# Designing a minibinder against a DinB-like protein

How can a small protein grip a surface that mixes aromatic rings, aliphatic patches and charged groups? It must cover the nonpolar parts closely while finding partners for the polar groups it takes from water. Here the surface is formed by helices and loops of a DinB-like domain-containing protein from Bacteroidota, and the binder has 63 residues. All structures and binding effects below are predicted by computation, not measured in a laboratory.

Target sequence: MTEIEMLSKQTHDTYQWIYNLIDSIPEEKWNETPEVLESNVTWQVGHLIISIYYHSILVVKGHQKDVLKLVPIKKYSDLYTFYSSPRNSTGKFSLRELKNHLDIIVKKSIEIINSLAPEELKNELVPGKVEHPVAKTKFEAIDWNIKHTMWHCGQLASLKRILGNPYQFEIKKVEKM

Starting binder: MVSIDEAAEAAAFFFLGRPGYPGLPEERTKRAQAILSRYAKETGLKSISDVVYDLLFGDDDDQ

The two are predicted to dock like this:
């Protein structure tokens, strides 16, 4: 297995975890924001759209004009930053829009990874106004994207647990014998 | 008055939650917001969001 094949497989498998998690959470609950987490499914999906674009697309091959025509990347950047308020970002996109944009982004991400020659993985990132805070090479950015995506899948799993079983903590009080 | 390097550090923290940004947790957020707000005013950008986008993503038509 080549390094490109390994990165492509790990990235694909990570994206499948996103879909497994969000598809298992009822759409009517995507905007529910449990106080203990201060997050919601809508925010997680919006954040993944913009972070996957930044870490696996923009810094690897530059802006992709075909993606920019279909996905309002600036609007995602405006709404789904690390310090954005998840409650203030609800209702800005329909769930259909979020899912469609996620599909476009994950497809482009895999396409870009598969387009790389193995020797390109050690190349520096596409230059920008600021340096990437984590990665220096294309390999490191793609690797970080995998890790960062799985980090948010963990947060989605926590959301799924709470939203799927709203009375789970009461089971121990009532049914403990 | 706000340098691009100072604004870039604040933008990376604001967007990505960069570890090592100086200050206490509550103080860091307020400082980053103040730096980005001032940079927006000095450069004619409309908001902190516009600064973050400009610095991290750039203008897709600026080539």
């Amino acid at each position: 297995m080549t390094e490109i094949e390994m990165l492509s497989k790990q990235t694909h498998d990570t994206y499948q975890w996103i879909y497994n998690l969000i598809d298992s959470i009822p759409e009517e609950k995507w905007n529910e924001t449990p106080e203990v987490l201060e997050s919601n499914v809508t925010w997680q999906v919006g954040h993944l759209i913009i972070s996957i674009y930044y870490h696996s697309i923009l810094v690897v091959k530059g802006h992709q004009k075909d993606v920019l025509k279909l996905v309002p990347i600036k609007k995602y950047s405006d709404l789904y930053t690390f310090y954005s308020s998840p409650r203030n970002s609800t209702g800005k996109f329909s769930l259909r829009e979020l899912k469609n944009h996620l599909d476009i982004i994950v497809k482009k991400s895999i396409e870009i990874i598969n387009s790389l020659a193995p020797e390109e993985l050690k190349n520096e990132l596409v230059p920008g106004k600021v340096e990437h805070p984590v990665a220096k090479t294309k390999f490191e950015a793609i690797d970080w994207n995998i890790k960062h995506t799985m980090w948010h899948c963990g947060q989605l799993a926590s959301l799924k647990r709470i939203l799927g079983n709203p009375y789970q903590f009461e089971i121990k009080k009532v049914e403990k014998m | 008055m706000v340098s691009i390097d100072e604004a870039a550090e604040a933008a990376a923290f604001f967007f990505l939650g960069r570890p090592g940004y100086p200050g206490l947790p509550e103080e860091r957020t307020k400082r980053a917001q103040a730096i980005l707000s001032r940079y927006a005013k000095e450069t004619g950008l409309k908001s902190i969001s516009d600064v973050v986008y400009d610095l991290l993503f750039g203008d897709d038509d600026d080539q």

Each mutant carries a pair of replacements in the binder and is compared with the parent, the best design so far.

1. F14L with Y53M is predicted to be severely damaging. In the parent, binder Phe14 rests on target Tyr83, and binder Tyr53 lies against target Ile73, Lys74 and Ser77. The mutant has no reliable pose. Losing these broad rings may be responsible, but their effects cannot be separated here, and the parent stays.

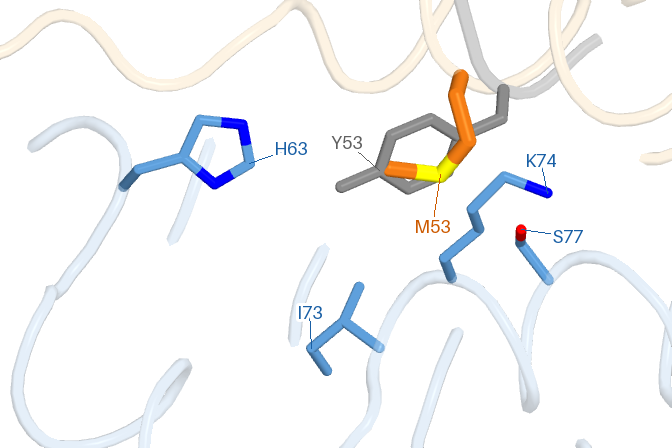
Y53M near target Ile73, Lys74 and Ser77, with the old side chain gray, the new one orange and target residues blue. Only one of the repeated predictions is pictured each time, with dashes for its possible hydrogen bonds; the text goes by what most predictions agree on, which may be fewer bonds.

2. With A12F and P22Q, predicted binding is stronger, and this mutant becomes the parent. Neither binder position had a steady contact. Now Phe12, in the first helix, meets target Tyr54, Val130, Glu131 and Pro133, while the loop residue Gln22 reaches target Trp151. The ring plausibly fills nonpolar space that alanine leaves empty, although the pose also shifts and credit cannot be divided.

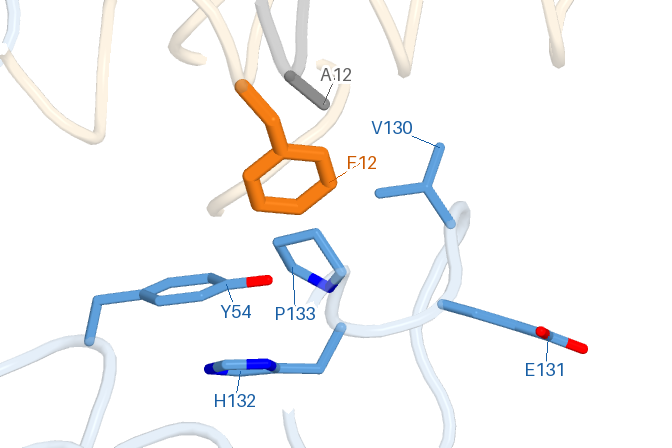
A12F among target Tyr54, Val130, Glu131 and Pro133.

3. L16E with D54N is predicted to be advantageous and is carried forward. Binder Leu16 lay against target Trp144, whereas Glu16 hydrogen-bonds to both Trp144 and His55. Their rings carry nitrogens, which may explain why a carboxylate suits this spot. In the binder's third helix, Asn54 trades aspartate's salt bridge to target Lys129 for a hydrogen bond.

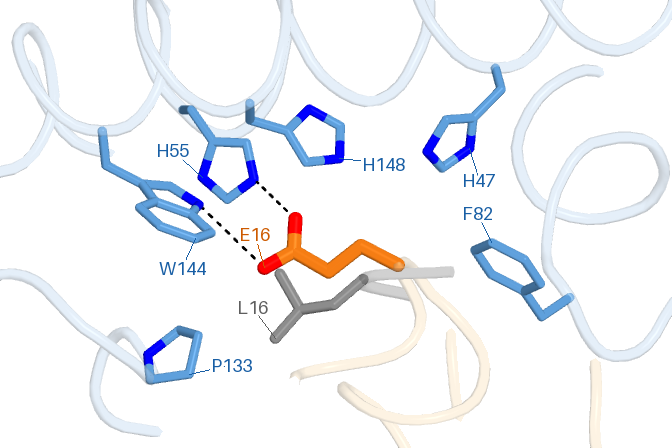
L16E beside target His55 and Trp144.

4. F14L with V52A is predicted to be tolerated, without gain, so the parent stays. Binder Leu14 keeps the hydrogen bond to target Phe82, which joins backbone to backbone and needs no ring, and it still touches Tyr83. Binder position 52 moves from grazing target Ser77 to contacting Tyr83. This tolerance points toward Y53M as the trouble in mutant 1, though the parent differs.

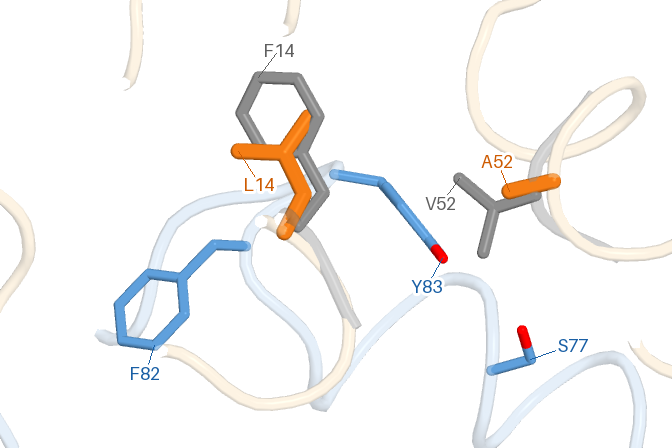
F14L and V52A near target Ser77, Phe82 and Tyr83.

5. The mutant with I48F and Y53H scores below the parent and is dropped. Binder position 48 sits against target Tyr83 either way. Binder His53 keeps target Lys74 and hydrogen-bonds to Ser77, but loses Ile73. A smaller, more polar ring may cover this patch less well, though Phe48 could also contribute.

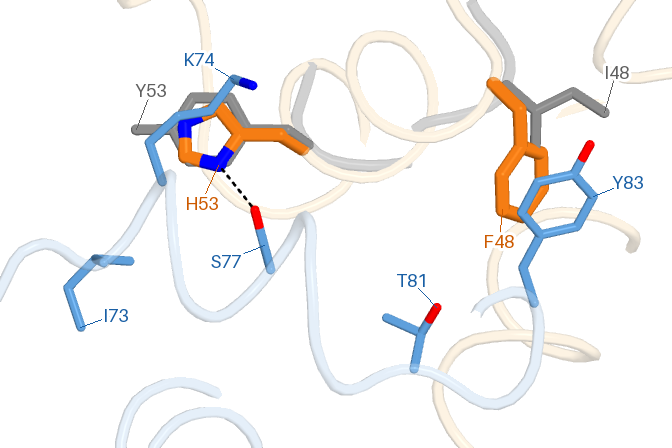
Y53H and I48F near target Ile73, Lys74, Ser77 and Tyr83.

6. S49P with D60K is predicted to be helpful, giving a new parent. Binder Ser49 hydrogen-bonded to target Asp78, while Pro49 instead nestles against Asp78 and Tyr83. In the binder's tail, Lys60 reaches target Pro127 and Gly128, where aspartate had no steady partner. Added contact surface at either position could explain the gain.

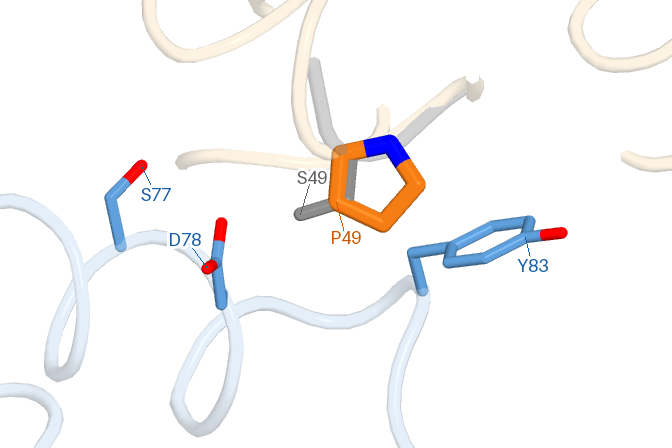
S49P beside target Asp78 and Tyr83.

7. Predicted binding is essentially unchanged by F13Y and G58L, which are not kept. Binder position 13 has no lasting contact with either ring, and position 58 only brushes target Lys129 before and after. The extra atoms apparently find little to engage.

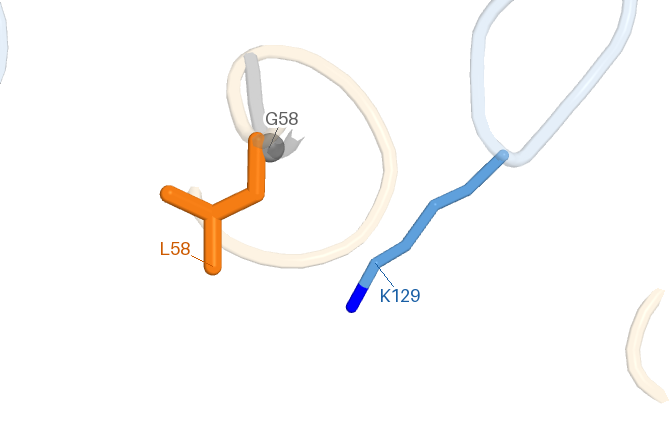
G58L near target Lys129.

8. With A8F and L55W, predicted binding is far weaker, and the mutant is discarded. Binder Ala8 and Leu55 both touch target Val130 from different helices. Enlarging both probably crowds that valine, but without a trustworthy pose the clash remains an inference.

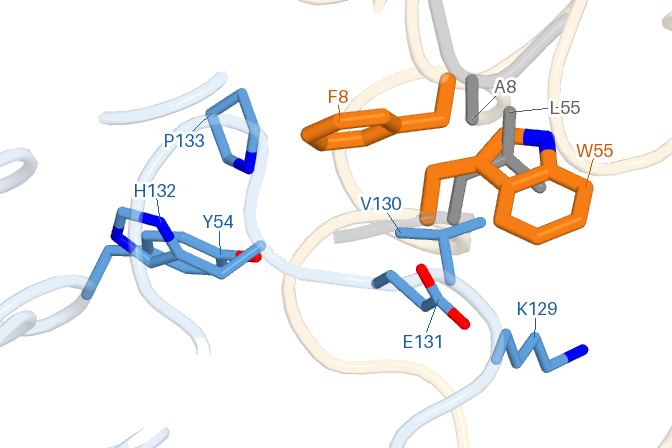
A8F and L55W, laid onto the parent's pose, around target Lys129, Val130 and Pro133.

9. A8G with Y21R is predicted to be harmless but no better, leaving the parent in place. Binder Gly8 retains only a faint contact with target Val130, and binder Ile4 loses its own. Binder Tyr21 merely skims target Trp151 and Gln155, and Arg21 only Trp151. Position 8 seems able to do with less bulk.

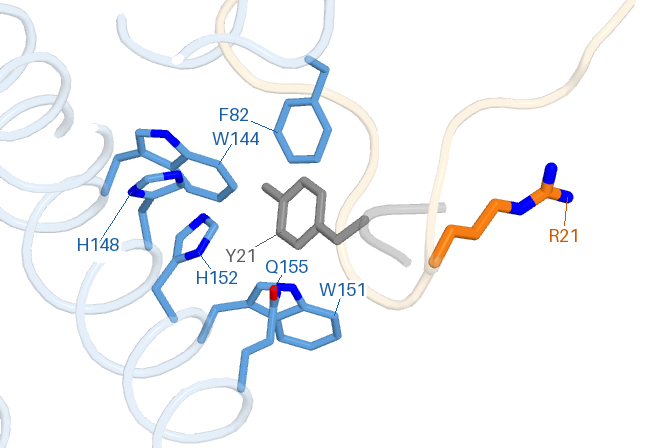
Y21R near target Trp151 and Gln155.

10. The mutant with F13Y and V52I scores level with the parent, which is retained. Binder position 13 again makes no steady contact. Binder Ile52 grazes target Thr81 and Tyr83 as well as valine's neighbor Ser77, probably too lightly to matter.

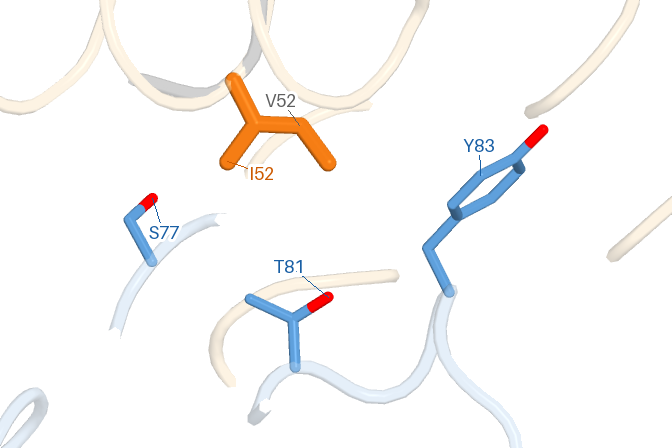
V52I near target Ser77, Thr81 and Tyr83.

11. F14L with Q33K is predicted to be tolerated, with no advantage, and is not adopted. Binder Leu14 preserves the backbone bond to target Phe82 but loses Tyr83. Lys33, in the binder's second helix, lies against that tyrosine more fully than glutamine did, so the changes may offset each other.

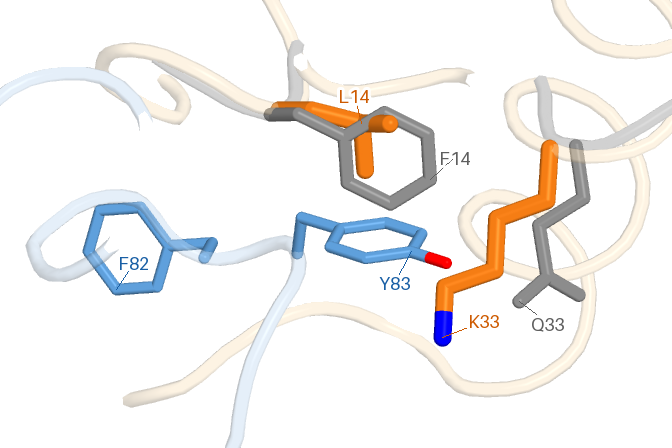
F14L and Q33K beside target Phe82 and Tyr83.

12. Y21R and Y53F leave predicted binding about the same, and the parent stands. Binder Arg21 just skims target Phe82. Binder Phe53 loses target Ser77 but still covers Ile73 and Lys74. Taken with the methionine and histidine mutants, this suggests that the six-membered ring matters more than its hydroxyl.

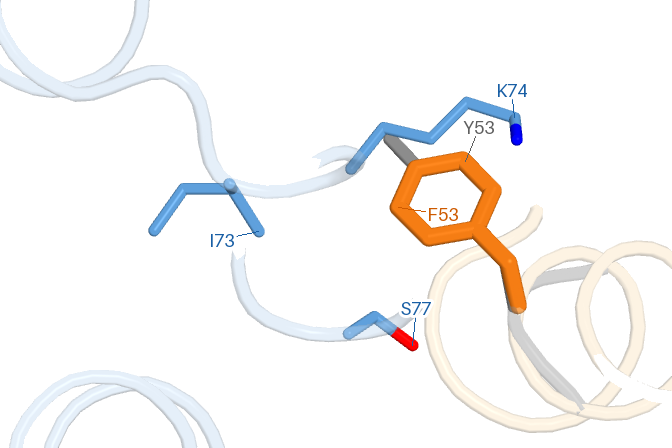
Y53F against target Ile73, Lys74 and Ser77.

13. F12A with E16Y is predicted to be very harmful and is rejected. Binder Ala12 keeps target Pro133 but no longer reaches Tyr54 or Val130. Binder Tyr16 leans on target His55 and Pro133, without glutamate's hydrogen bonds to His55 and Trp144. Nonpolar cover and polar pairing disappear together, so either loss could dominate.

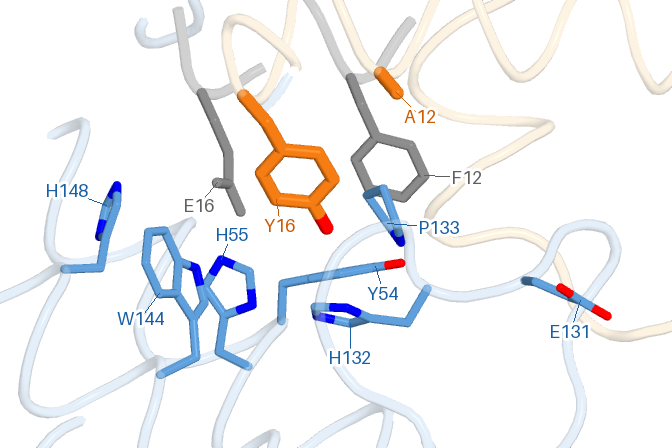
E16Y and F12A near target Tyr54, His55, Pro133 and Trp144.

14. The mutant with L56I and F57G scores far below the parent and is set aside. Binder Leu56 normally touches target Tyr54, and binder Phe57 is surrounded by target Ile50, Tyr53, Tyr54, Leu58, His63 and Ile73. No dependable pose emerges. Emptying that largely hydrophobic pocket is the likeliest cause, although L56I is not tested alone.

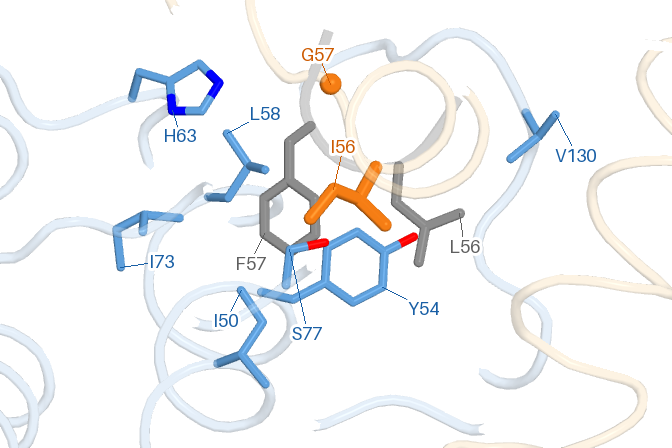
F57G and L56I near target Ile50, Tyr54, Leu58, His63 and Ile73.

15. G58Q with K60Y is predicted to be harmless, with no net benefit, so the parent remains. Binder Gln58, like glycine, only brushes target Lys129. Binder Tyr60 keeps lysine's contacts with target Pro127 and Gly128 and adds Leu58, Val59 and Val126. Losses elsewhere, including binder Phe57's contact with target Tyr53, may cancel the gain.

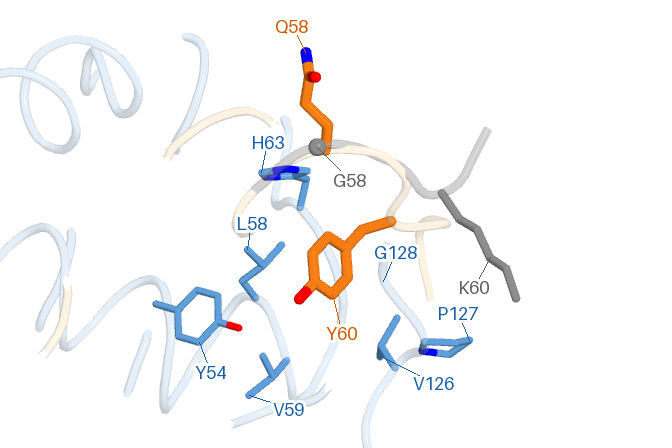
K60Y and G58Q, with the old binder laid onto the new pose, near target Leu58, Val59, Val126, Pro127 and Gly128.

16. Predicted binding is much weaker with F15Y and L55M, and neither is kept. Binder Tyr15 retains target Ile50 and Tyr54, exchanges Ser51 for Thr81, and hydrogen-bonds to the backbone of Ile50. Binder Met55 touches target Val130, as leucine does. The contacts do not explain so large a loss, though the added hydroxyl may fit poorly in a snug site.

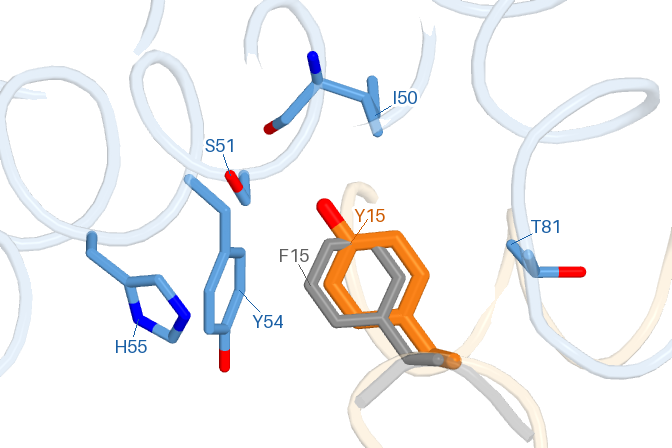
F15Y among target Ile50, Ser51, Tyr54 and Thr81.

17. F12T with G58N is predicted to be damaging and is not carried forward. Binder Thr12, like alanine, keeps target Pro133 but loses Tyr54 and Val130. Binder Asn58 only grazes target Lys129. Since other side chains at position 58 are tolerated, the missing ring is the likelier cause.

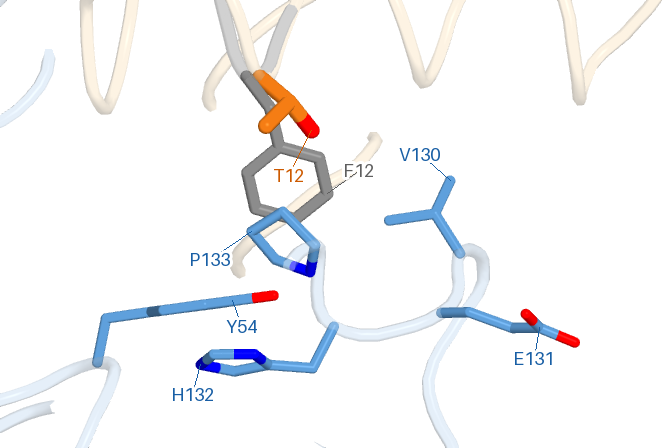
F12T near target Tyr54, Val130 and Pro133.

18. The mutant with Y21R and Q33I scores about the same as the parent, which is kept. Binder Arg21 loses tyrosine's faint contacts with target Trp151 and Gln155, and binder Ile33 skims target Tyr83, as glutamine does. Both positions appear peripheral.

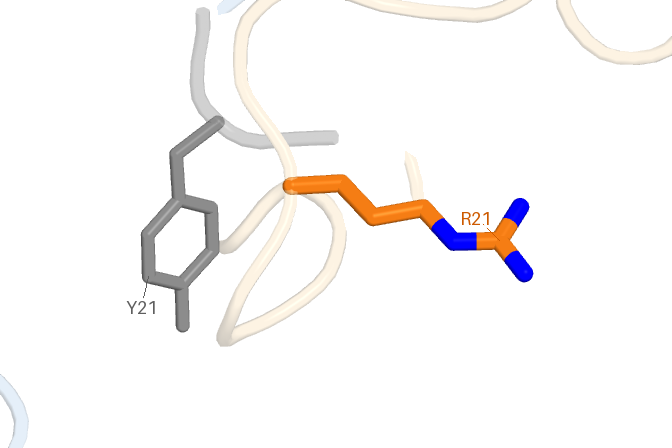
Y21R, with the old binder laid onto the new pose and no target residue close enough to draw.

The best design is mutant 6, which combines A12F, P22Q, L16E, D54N, S49P and D60K. It scores far above the starting binder, and its interface is predicted with confidence.

Final binder: MVSIDEAAEAAFFFFEGRPGYQGLPEERTKRAQAILSRYAKETGLKSIPDVVYNLLFGDKDDQ

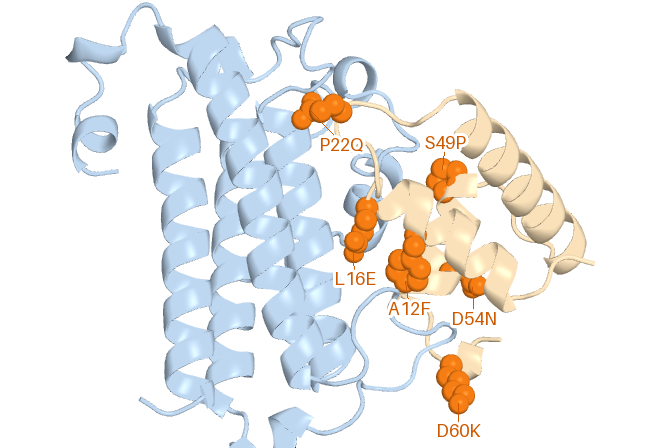
The final complex, with the target pale blue, the binder pale orange and side chains that differ from the start as orange spheres.

What does this target want? Allowing for the paired replacements, the predictions favor phenylalanines at binder positions 12, 15 and 57, gathered around target Tyr54, and tyrosine or phenylalanine at binder position 53, over target Ile73 and Lys74. They favor binder Glu16 facing target His55 and Trp144, and a small residue at binder position 8 with Leu55 beside target Val130. Binder Pro49, Asn54 and Lys60 accompany predicted gains, while positions 13, 21, 33, 52 and 58 appear permissive, and position 14 accepts leucine while keeping its backbone bond. The predictions argue against shrinking the rings at binder positions 12, 53 and 57, placing bulky aromatics at both 8 and 55, or combining Tyr15 with Met55.